A proline wedged between a cysteine and a tyrosine marks this site on mitochondrial glutaredoxin-2, the target of a 68-residue minibinder. All structures and binding outcomes here are computed, not measured.

Target sequence: MGSQSTKIVRTTKMASSADVQLFIKKAVTDNKVVVFSKSYCPYCTMAKEVFQKVKQPMTVIELDERDDGAVIQDTLAQMTGFRTVPQVFINGNCVGGGTDVKALYSSGKLEPMLIG

Starting binder: GRLSMKEKLEKEVRELLKKYRETGKVSKEEAARAFEIMYKNLGPDVELPKEDAKVLNKFYLIYKELNQ

Here is the predicted structure of the unmutated complex.
Amino acid sequence: MGSQSTKIVRTTKMASSADVQLFIKKAVTDNKVVVFSKSYCPYCTMAKEVFQKVKQPMTVIELDERDDGAVIQDTLAQMTGFRTVPQVFINGNCVGGGTDVKALYSSGKLEPMLIG
Amino acid sequence: GRLSMKEKLEKEVRELLKKYRETGKVSKEEAARAFEIMYKNLGPDVELPKEDAKVLNKFYLIYKELNQ
Repeated sequence: MGSQSTKIVRTTKMASSADVQLFIKKAVTDNKVVVFSKSYCPYCTMAKEVFQKVKQPMTVIELDERDDGAVIQDTLAQMTGFRTVPQVFINGNCVGGGTDVKALYSSGKLEPMLIG
Repeated sequence: GRLSMKEKLEKEVRELLKKYRETGKVSKEEAARAFEIMYKNLGPDVELPKEDAKVLNKFYLIYKELNQ
């Protein structure tokens, strides 16, 4: 009996869109602020800095540090209508990206959203 | 016109990102301008390779410093 494994090809099952959609929905339901992010993205840094400035704890999901990051990003695009990062959720609702969070902060609208 | 202006601004940003990646040297004013163009004129829809996004993130820190 010969061995089949002269070259090992690991077939990693990609997370399905349904599995990822459940993950996203649970994350945004269970956490007041969720930032879907890439660790190297300046708009992601900008969004995080706004929440740090107002002392709001946030759950950060770094898509570039996950095997399923691309599927999460694709699924977020289907859910929200934009593909870019960050995608920011407050109380389960998408409020947009980093420039949107900055604008909410600058107009005084962000902090009331965090109380409610 | 209008497309020419936006195309010129995008080219300027990409050239500054490339200059920094290749030489490590741009002035603080150039770095801040590159981020300002991205932030105020082009928006997040302009896709950048990961390495350029990292450089733009450094430019963001300089932009903040100069635009206190």

That proline is the target's Pro42. Binder helix 3 runs across it and target Tyr40, Thr45, Met46 and Glu49, while helix 2 and the following loop meet target Tyr43, Met46 and Thr99. Each design is compared with the parent, the best binder so far.

## Glutamine at 38

What happens to binding when helix 2 carries M38Q?

It probably stays level. Binder Met38 makes a backbone hydrogen bond with target Tyr43, which glutamine only grazes. New contacts may compensate: binder Pro44 meets target Thr99, and binder Glu47 bonds with target Lys38 and Gln73. The swap is not kept.

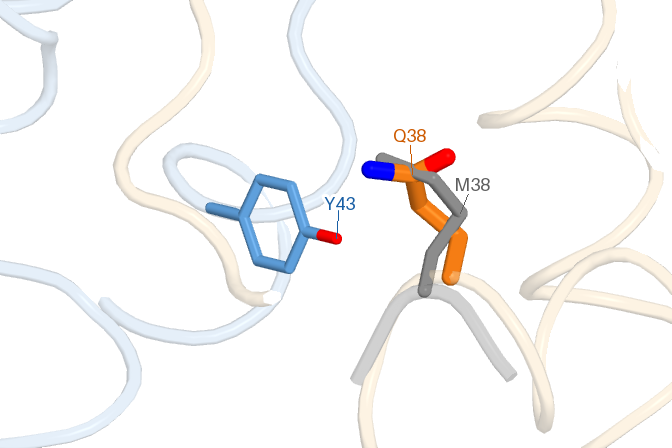
M38Q beside target Tyr43, with the old side chain gray, the new one orange and target residues blue. The close-ups each come from a single predicted structure, whose polar contacts are dashed; a bond that most other predictions lack is treated as absent in the text.

## Asparagine at 45

Does the loop swap D45N make a better or worse binder?

Neither; predicted binding stays comparable. Charged or neutral, this residue only brushes target Thr84. The parent stays.

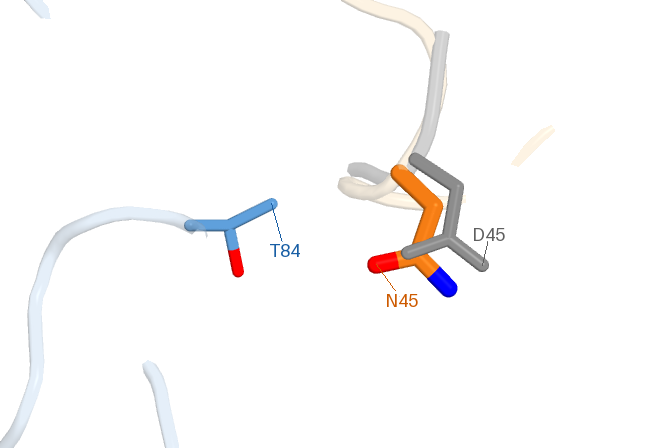
D45N near target Thr84.

## Along helix 3

Does A53S/L56G/Y60L give better affinity than the parent has?

No, predicted affinity is far poorer. The original residues cover target Tyr40, Pro42 and the Thr45, Met46 and Glu49 patch, respectively. Glycine has no side chain to pack, and leucine cannot repeat tyrosine's hydrogen bond to target Glu49, but without a reliable pose the cause is uncertain.

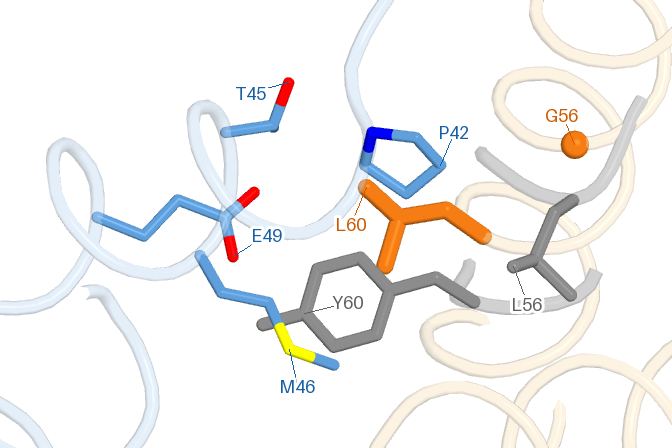
Y60L and L56G with target Pro42, Thr45, Met46 and Glu49.

## Methionine at 53

How does A53M, in helix 3, change binding?

It greatly boosts predicted binding. Alanine reaches only target Tyr40, whereas methionine also lies against Cys41 and Pro42. Its long, flexible side chain probably buries more of this nonpolar surface. This design becomes the parent.

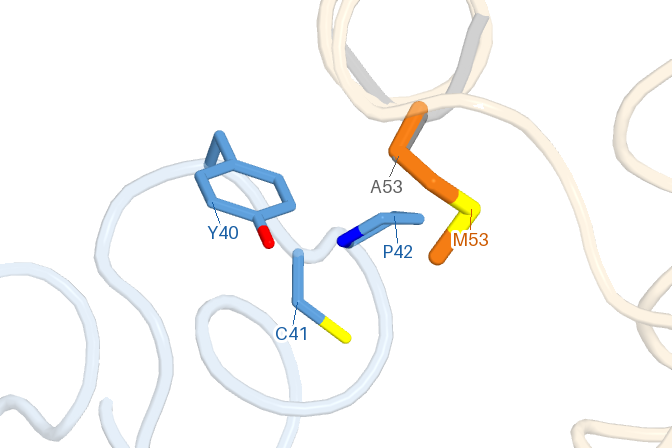
A53M against target Tyr40, Cys41 and Pro42.

## Positions 35, 39 and 53

What happens when the helices carry F35A/Y39W/M53A?

Binding probably deteriorates sharply. Binder Ala35 loses target Met46, the tryptophan keeps Met46 but trades target Thr99 for Lys102, and binder Ala53 retreats to target Tyr40 alone. Undoing the earlier gain probably contributes.

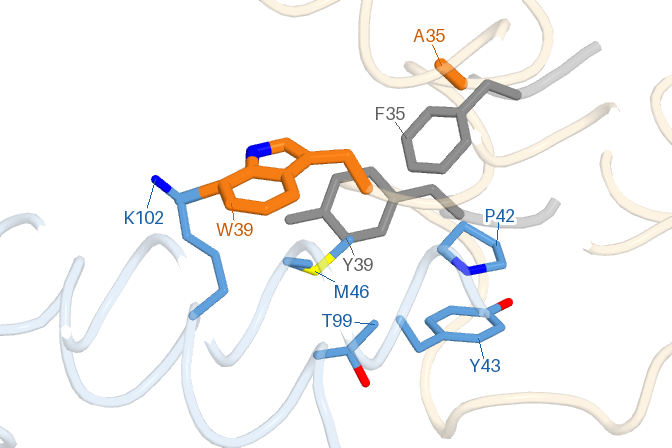
Y39W and F35A near target Met46, Thr99 and Lys102.

## Positions 35, 56 and 64

Is the binder better or worse with the helix swaps F35D/L56V/K64D?

Far worse, by prediction, with no dependable pose. The parent's residues meet target Met46, Pro42 and Glu49, respectively. Aspartates would plausibly put charge beside a nonpolar methionine and turn binder Lys64's salt bridge into repulsion.

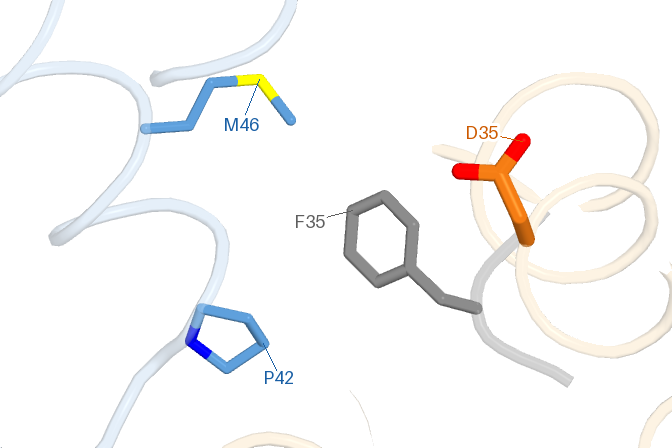
F35D overlaid on the parent's pose, near target Pro42 and Met46.

## Methionine at 39

Does Y39M, in helix 2, improve on the parent's affinity?

No, expected affinity is much poorer. Tyrosine spans target Met46 and Thr99, but methionine holds only Met46, and binder Phe35 shifts from target Met46 to Pro42. The tyrosine ring seems suited to bridging this surface.

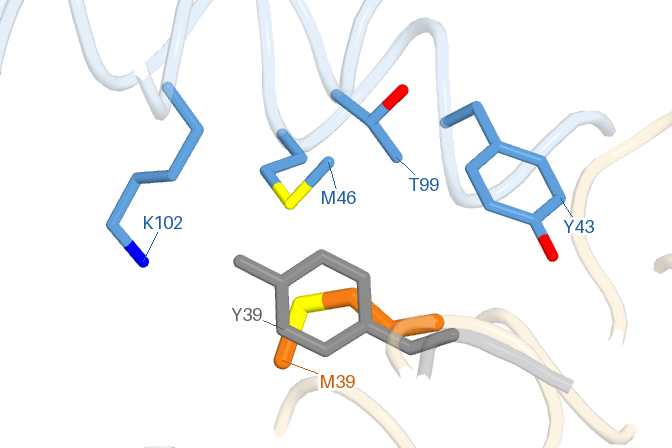
Y39M among target Tyr43, Met46, Thr99 and Lys102.

## Helix 2 into the loop

How does M38S/G43R/D45P affect binding?

It severely erodes modelled binding. Serine loses the backbone hydrogen bond to target Tyr43, and the two loop positions lose their faint contacts with target Tyr43 and Thr84. Removing glycine and adding proline may also restrict the loop's shape.

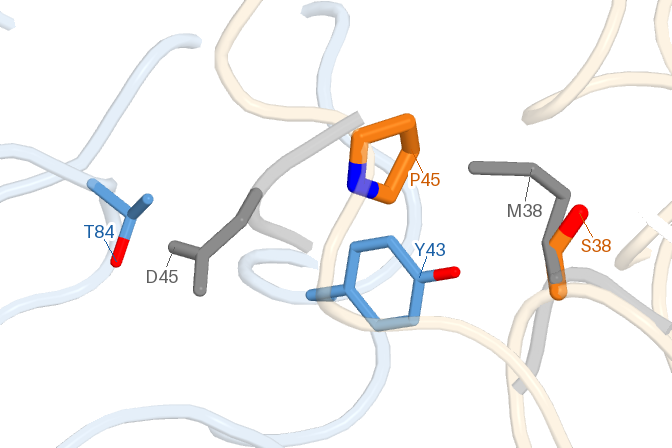
M38S and D45P with target Tyr43 and Thr84.

## Positions 35, 44 and 60

What becomes of binding with F35I/P44I/Y60R?

It probably falls steeply. Three rings disappear: helix 2's against target Met46, the loop's against target Tyr43, and helix 3's across target Thr45, Met46 and Glu49. No trustworthy pose emerges to show which loss matters.

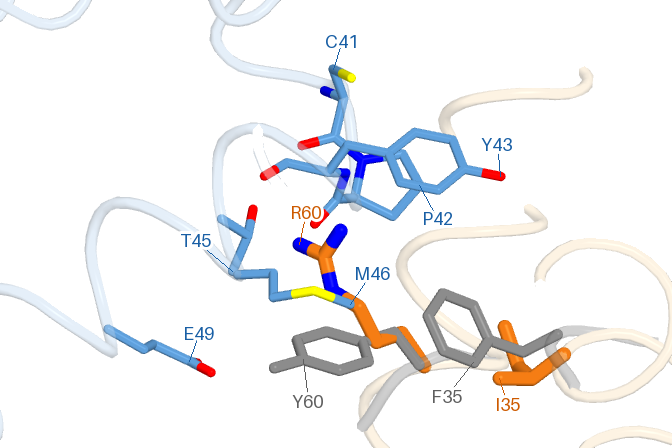
Y60R and F35I overlaid on the parent's pose, near target Pro42, Thr45, Met46 and Glu49.

## Positions 38, 43 and 45

Would M38L/G43W/D45H make a better or worse binder?

A much worse one is predicted. Leucine keeps the backbone bond to target Tyr43, and tryptophan adds packing against target Tyr43 and Thr99. However, binder His45 finds no stable partner and binder Pro44 loses target Tyr43, suggesting that added bulk displaces the loop.

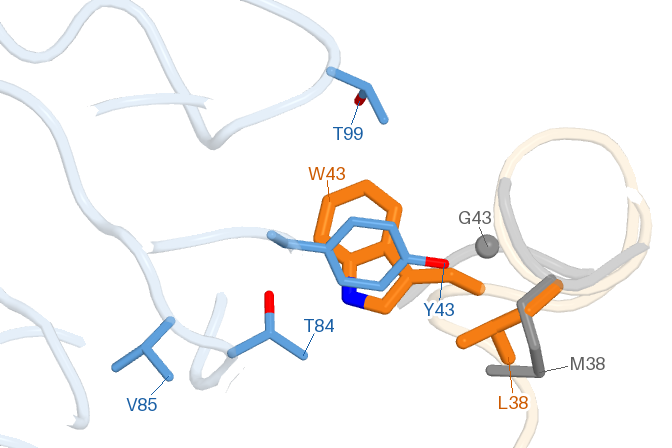
G43W and M38L near target Tyr43, Thr84 and Thr99.

## Methionine at 57

Does N57M, in helix 3, raise affinity above the parent's?

No, computed affinity is about equal. Asparagine touches target Pro42 and hydrogen-bonds to Thr45, while methionine spreads over target Tyr40, Cys41, Pro42 and Thr45. Wider packing may just offset the lost bond. The parent is unchanged.

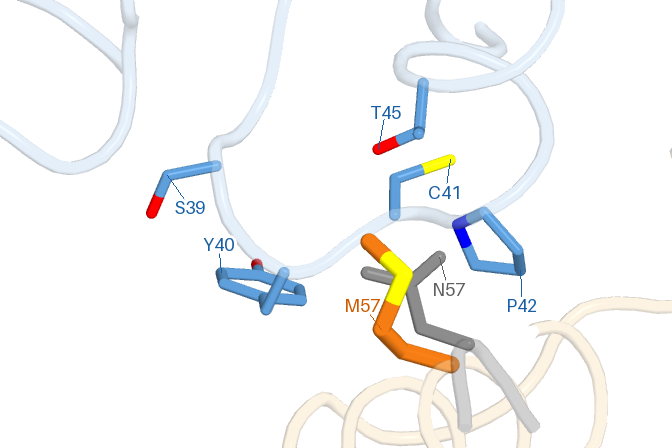
N57M against target Tyr40, Cys41, Pro42 and Thr45.

## Positions 38, 54 and 57

What does M38H/K54F/N57V do to binding?

It weakens predicted binding greatly. Histidine adds a hydrogen bond to target Tyr43, and phenylalanine rests on target Tyr40 as lysine did. But valine loses the bond to target Thr45, binder Phe35 leaves target Met46, and binder Met53 leaves target Cys41. These losses may outweigh the gains.

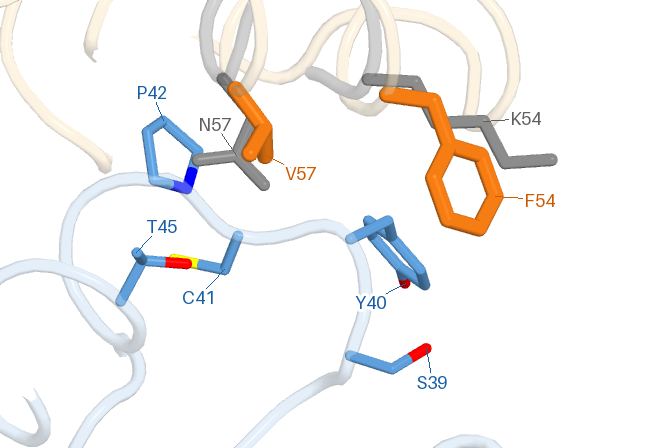
N57V and K54F near target Tyr40, Pro42 and Thr45.

## Phenylalanine at 38

What happens when helix 2 carries M38F?

Binding probably deteriorates badly. The ring leans on target Tyr43 without the backbone hydrogen bond, while binder Met53 and Leu56 lose target Cys41 and Pro42, respectively. Glutamine shed that bond harmlessly, so disturbed helix 3 packing is the likelier cause.

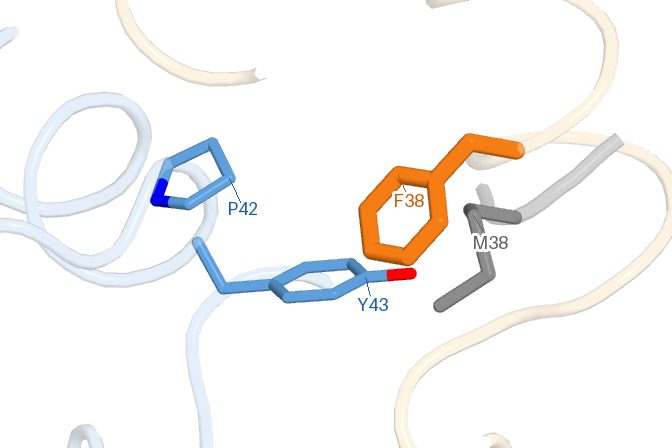
M38F beside target Pro42 and Tyr43.

## Positions 38, 48 and 57

Does M38Q/L48Y/N57M yield a better or worse binder?

A better one, by prediction. Binder Gln38 replaces the backbone bond to target Tyr43 with a different hydrogen bond, and binder Met57 trades its predecessor's bond for packing across target Tyr40, Cys41, Pro42 and Thr45. Loop position 48 makes no lasting contact before or after. Binder Phe35 and Tyr60 gain target Pro42, and binder Glu47 gains target Thr84.

M38Q and N57M were each neutral alone, and L48Y is untested alone, so no single swap earns the credit. All three join Met53 in the new parent.

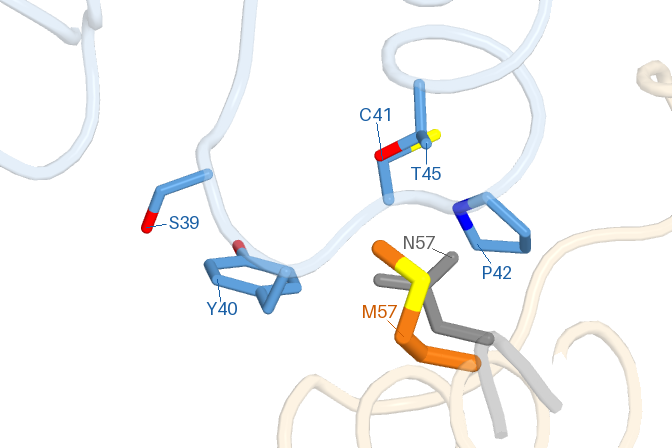
N57M with target Tyr40, Cys41, Pro42 and Thr45.

## Positions 39, 53 and 58

Do the helix swaps Y39M/M53F/K58E give better affinity than this parent has?

No, predicted affinity is far poorer. Binder Met39 again misses target Thr99, the phenylalanine keeps target Tyr40 but exchanges Cys41 for Pro42, and binder position 58 remains off the interface. Y39M, harmful alone, probably contributes.

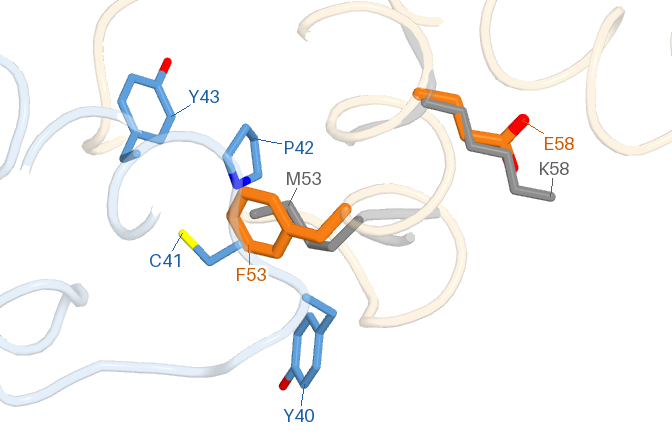
M53F and K58E with target Tyr40, Cys41, Pro42 and Tyr43.

## Serine at 44

How does the loop swap P44S change binding?

It strongly erodes expected binding. Serine still touches target Tyr43 and adds a hydrogen bond to target Thr99, but binder Gln38 loses its bond to target Tyr43. Proline's rigidity may be worth more than the new bond.

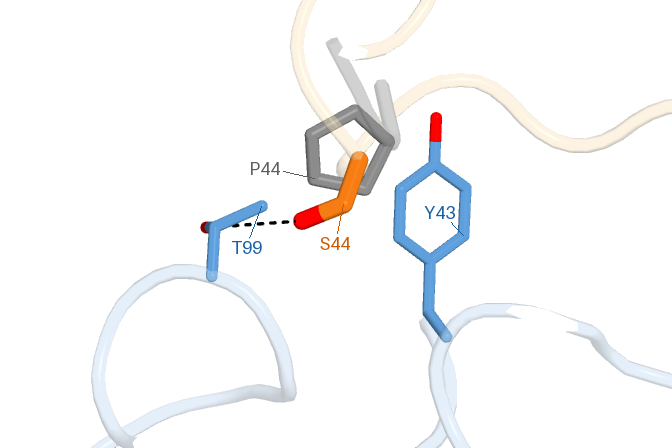
P44S near target Tyr43 and Thr99.

## Positions 39, 45 and 57

What happens to binding with Y39G/D45G/M57Q?

It probably drops a long way. Binder Gly39 gains a backbone bond to target Tyr43 but abandons Met46 and Thr99. Glutamine hydrogen-bonds to target Thr45 and keeps Pro42, losing Tyr40 and Cys41, while binder position 45 still skims target Thr84. Lost packing is a plausible cause.

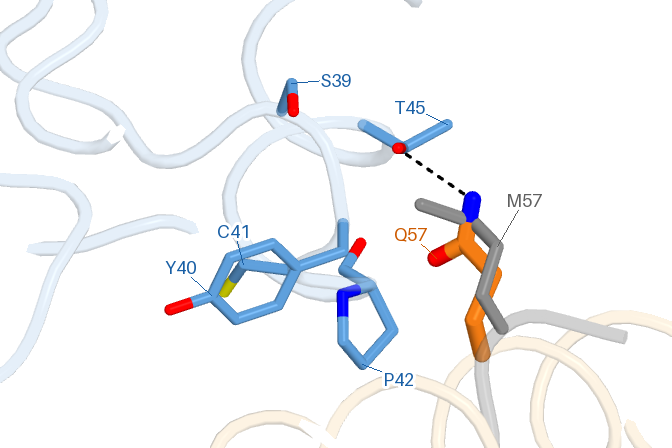
M57Q near target Tyr40, Cys41, Pro42 and Thr45.

## Positions 35, 47 and 56

Is F35V/E47Y/L56Y a change for better or worse?

The predicted binder is far worse and cannot be placed reliably. The parent's residues touch target Pro42 and Met46 from helix 2, Thr84 from the loop, and Pro42 from helix 3. Valine may leave a gap and the tyrosines may crowd the interface.

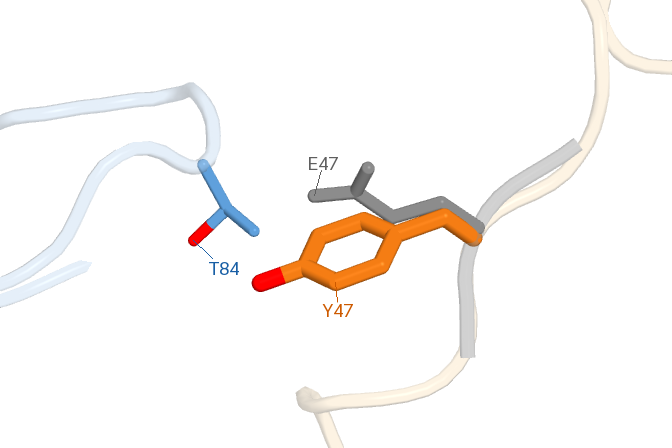
E47Y overlaid on the parent's pose, beside target Thr84.

## What this target wants

The best design overall is M38Q/L48Y/A53M/N57M, predicted to bind far better than the start, with a confidently modelled interface.

Its sequence: GRLSMKEKLEKEVRELLKKYRETGKVSKEEAARAFEIQYKNLGPDVEYPKEDMKVLMKFYLIYKELNQ

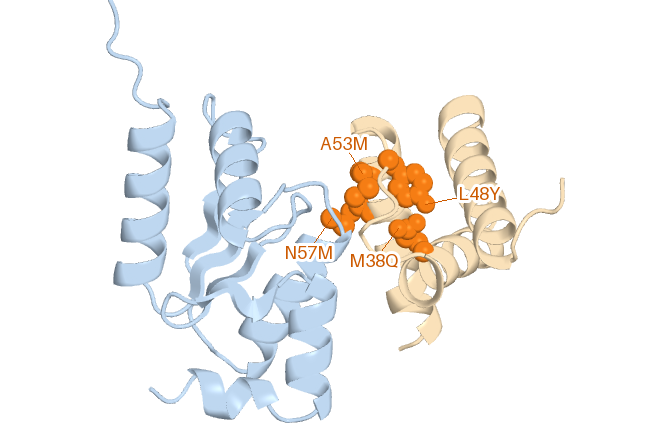
The final complex, with the target pale blue, the binder pale orange and side chains changed from the start as orange spheres.

The predictions favor flexible, nonpolar cover over target Tyr40, Cys41 and Pro42. Binder Met53 is the clearest gain, while Met57 features in an improvement only alongside Gln38 and Tyr48. Single swaps also support keeping binder Tyr39 across target Met46 and Thr99, and binder Pro44 against target Tyr43. Binder position 38 accepts a long, unbranched methionine or glutamine, but not phenylalanine.

The predictions also favor retaining aromatic Phe35 and Tyr60 and aliphatic Leu56 on the binder, around target Pro42 and Met46, with binder Tyr60 and Lys64 as polar partners for target Glu49. That evidence is weaker, because these positions changed only in combinations. Designs that shrink these side chains, place acids opposite target Met46 and Glu49, or replace the loop's glycine or proline fare poorly, and extra contacts alone do not ensure better predicted binding.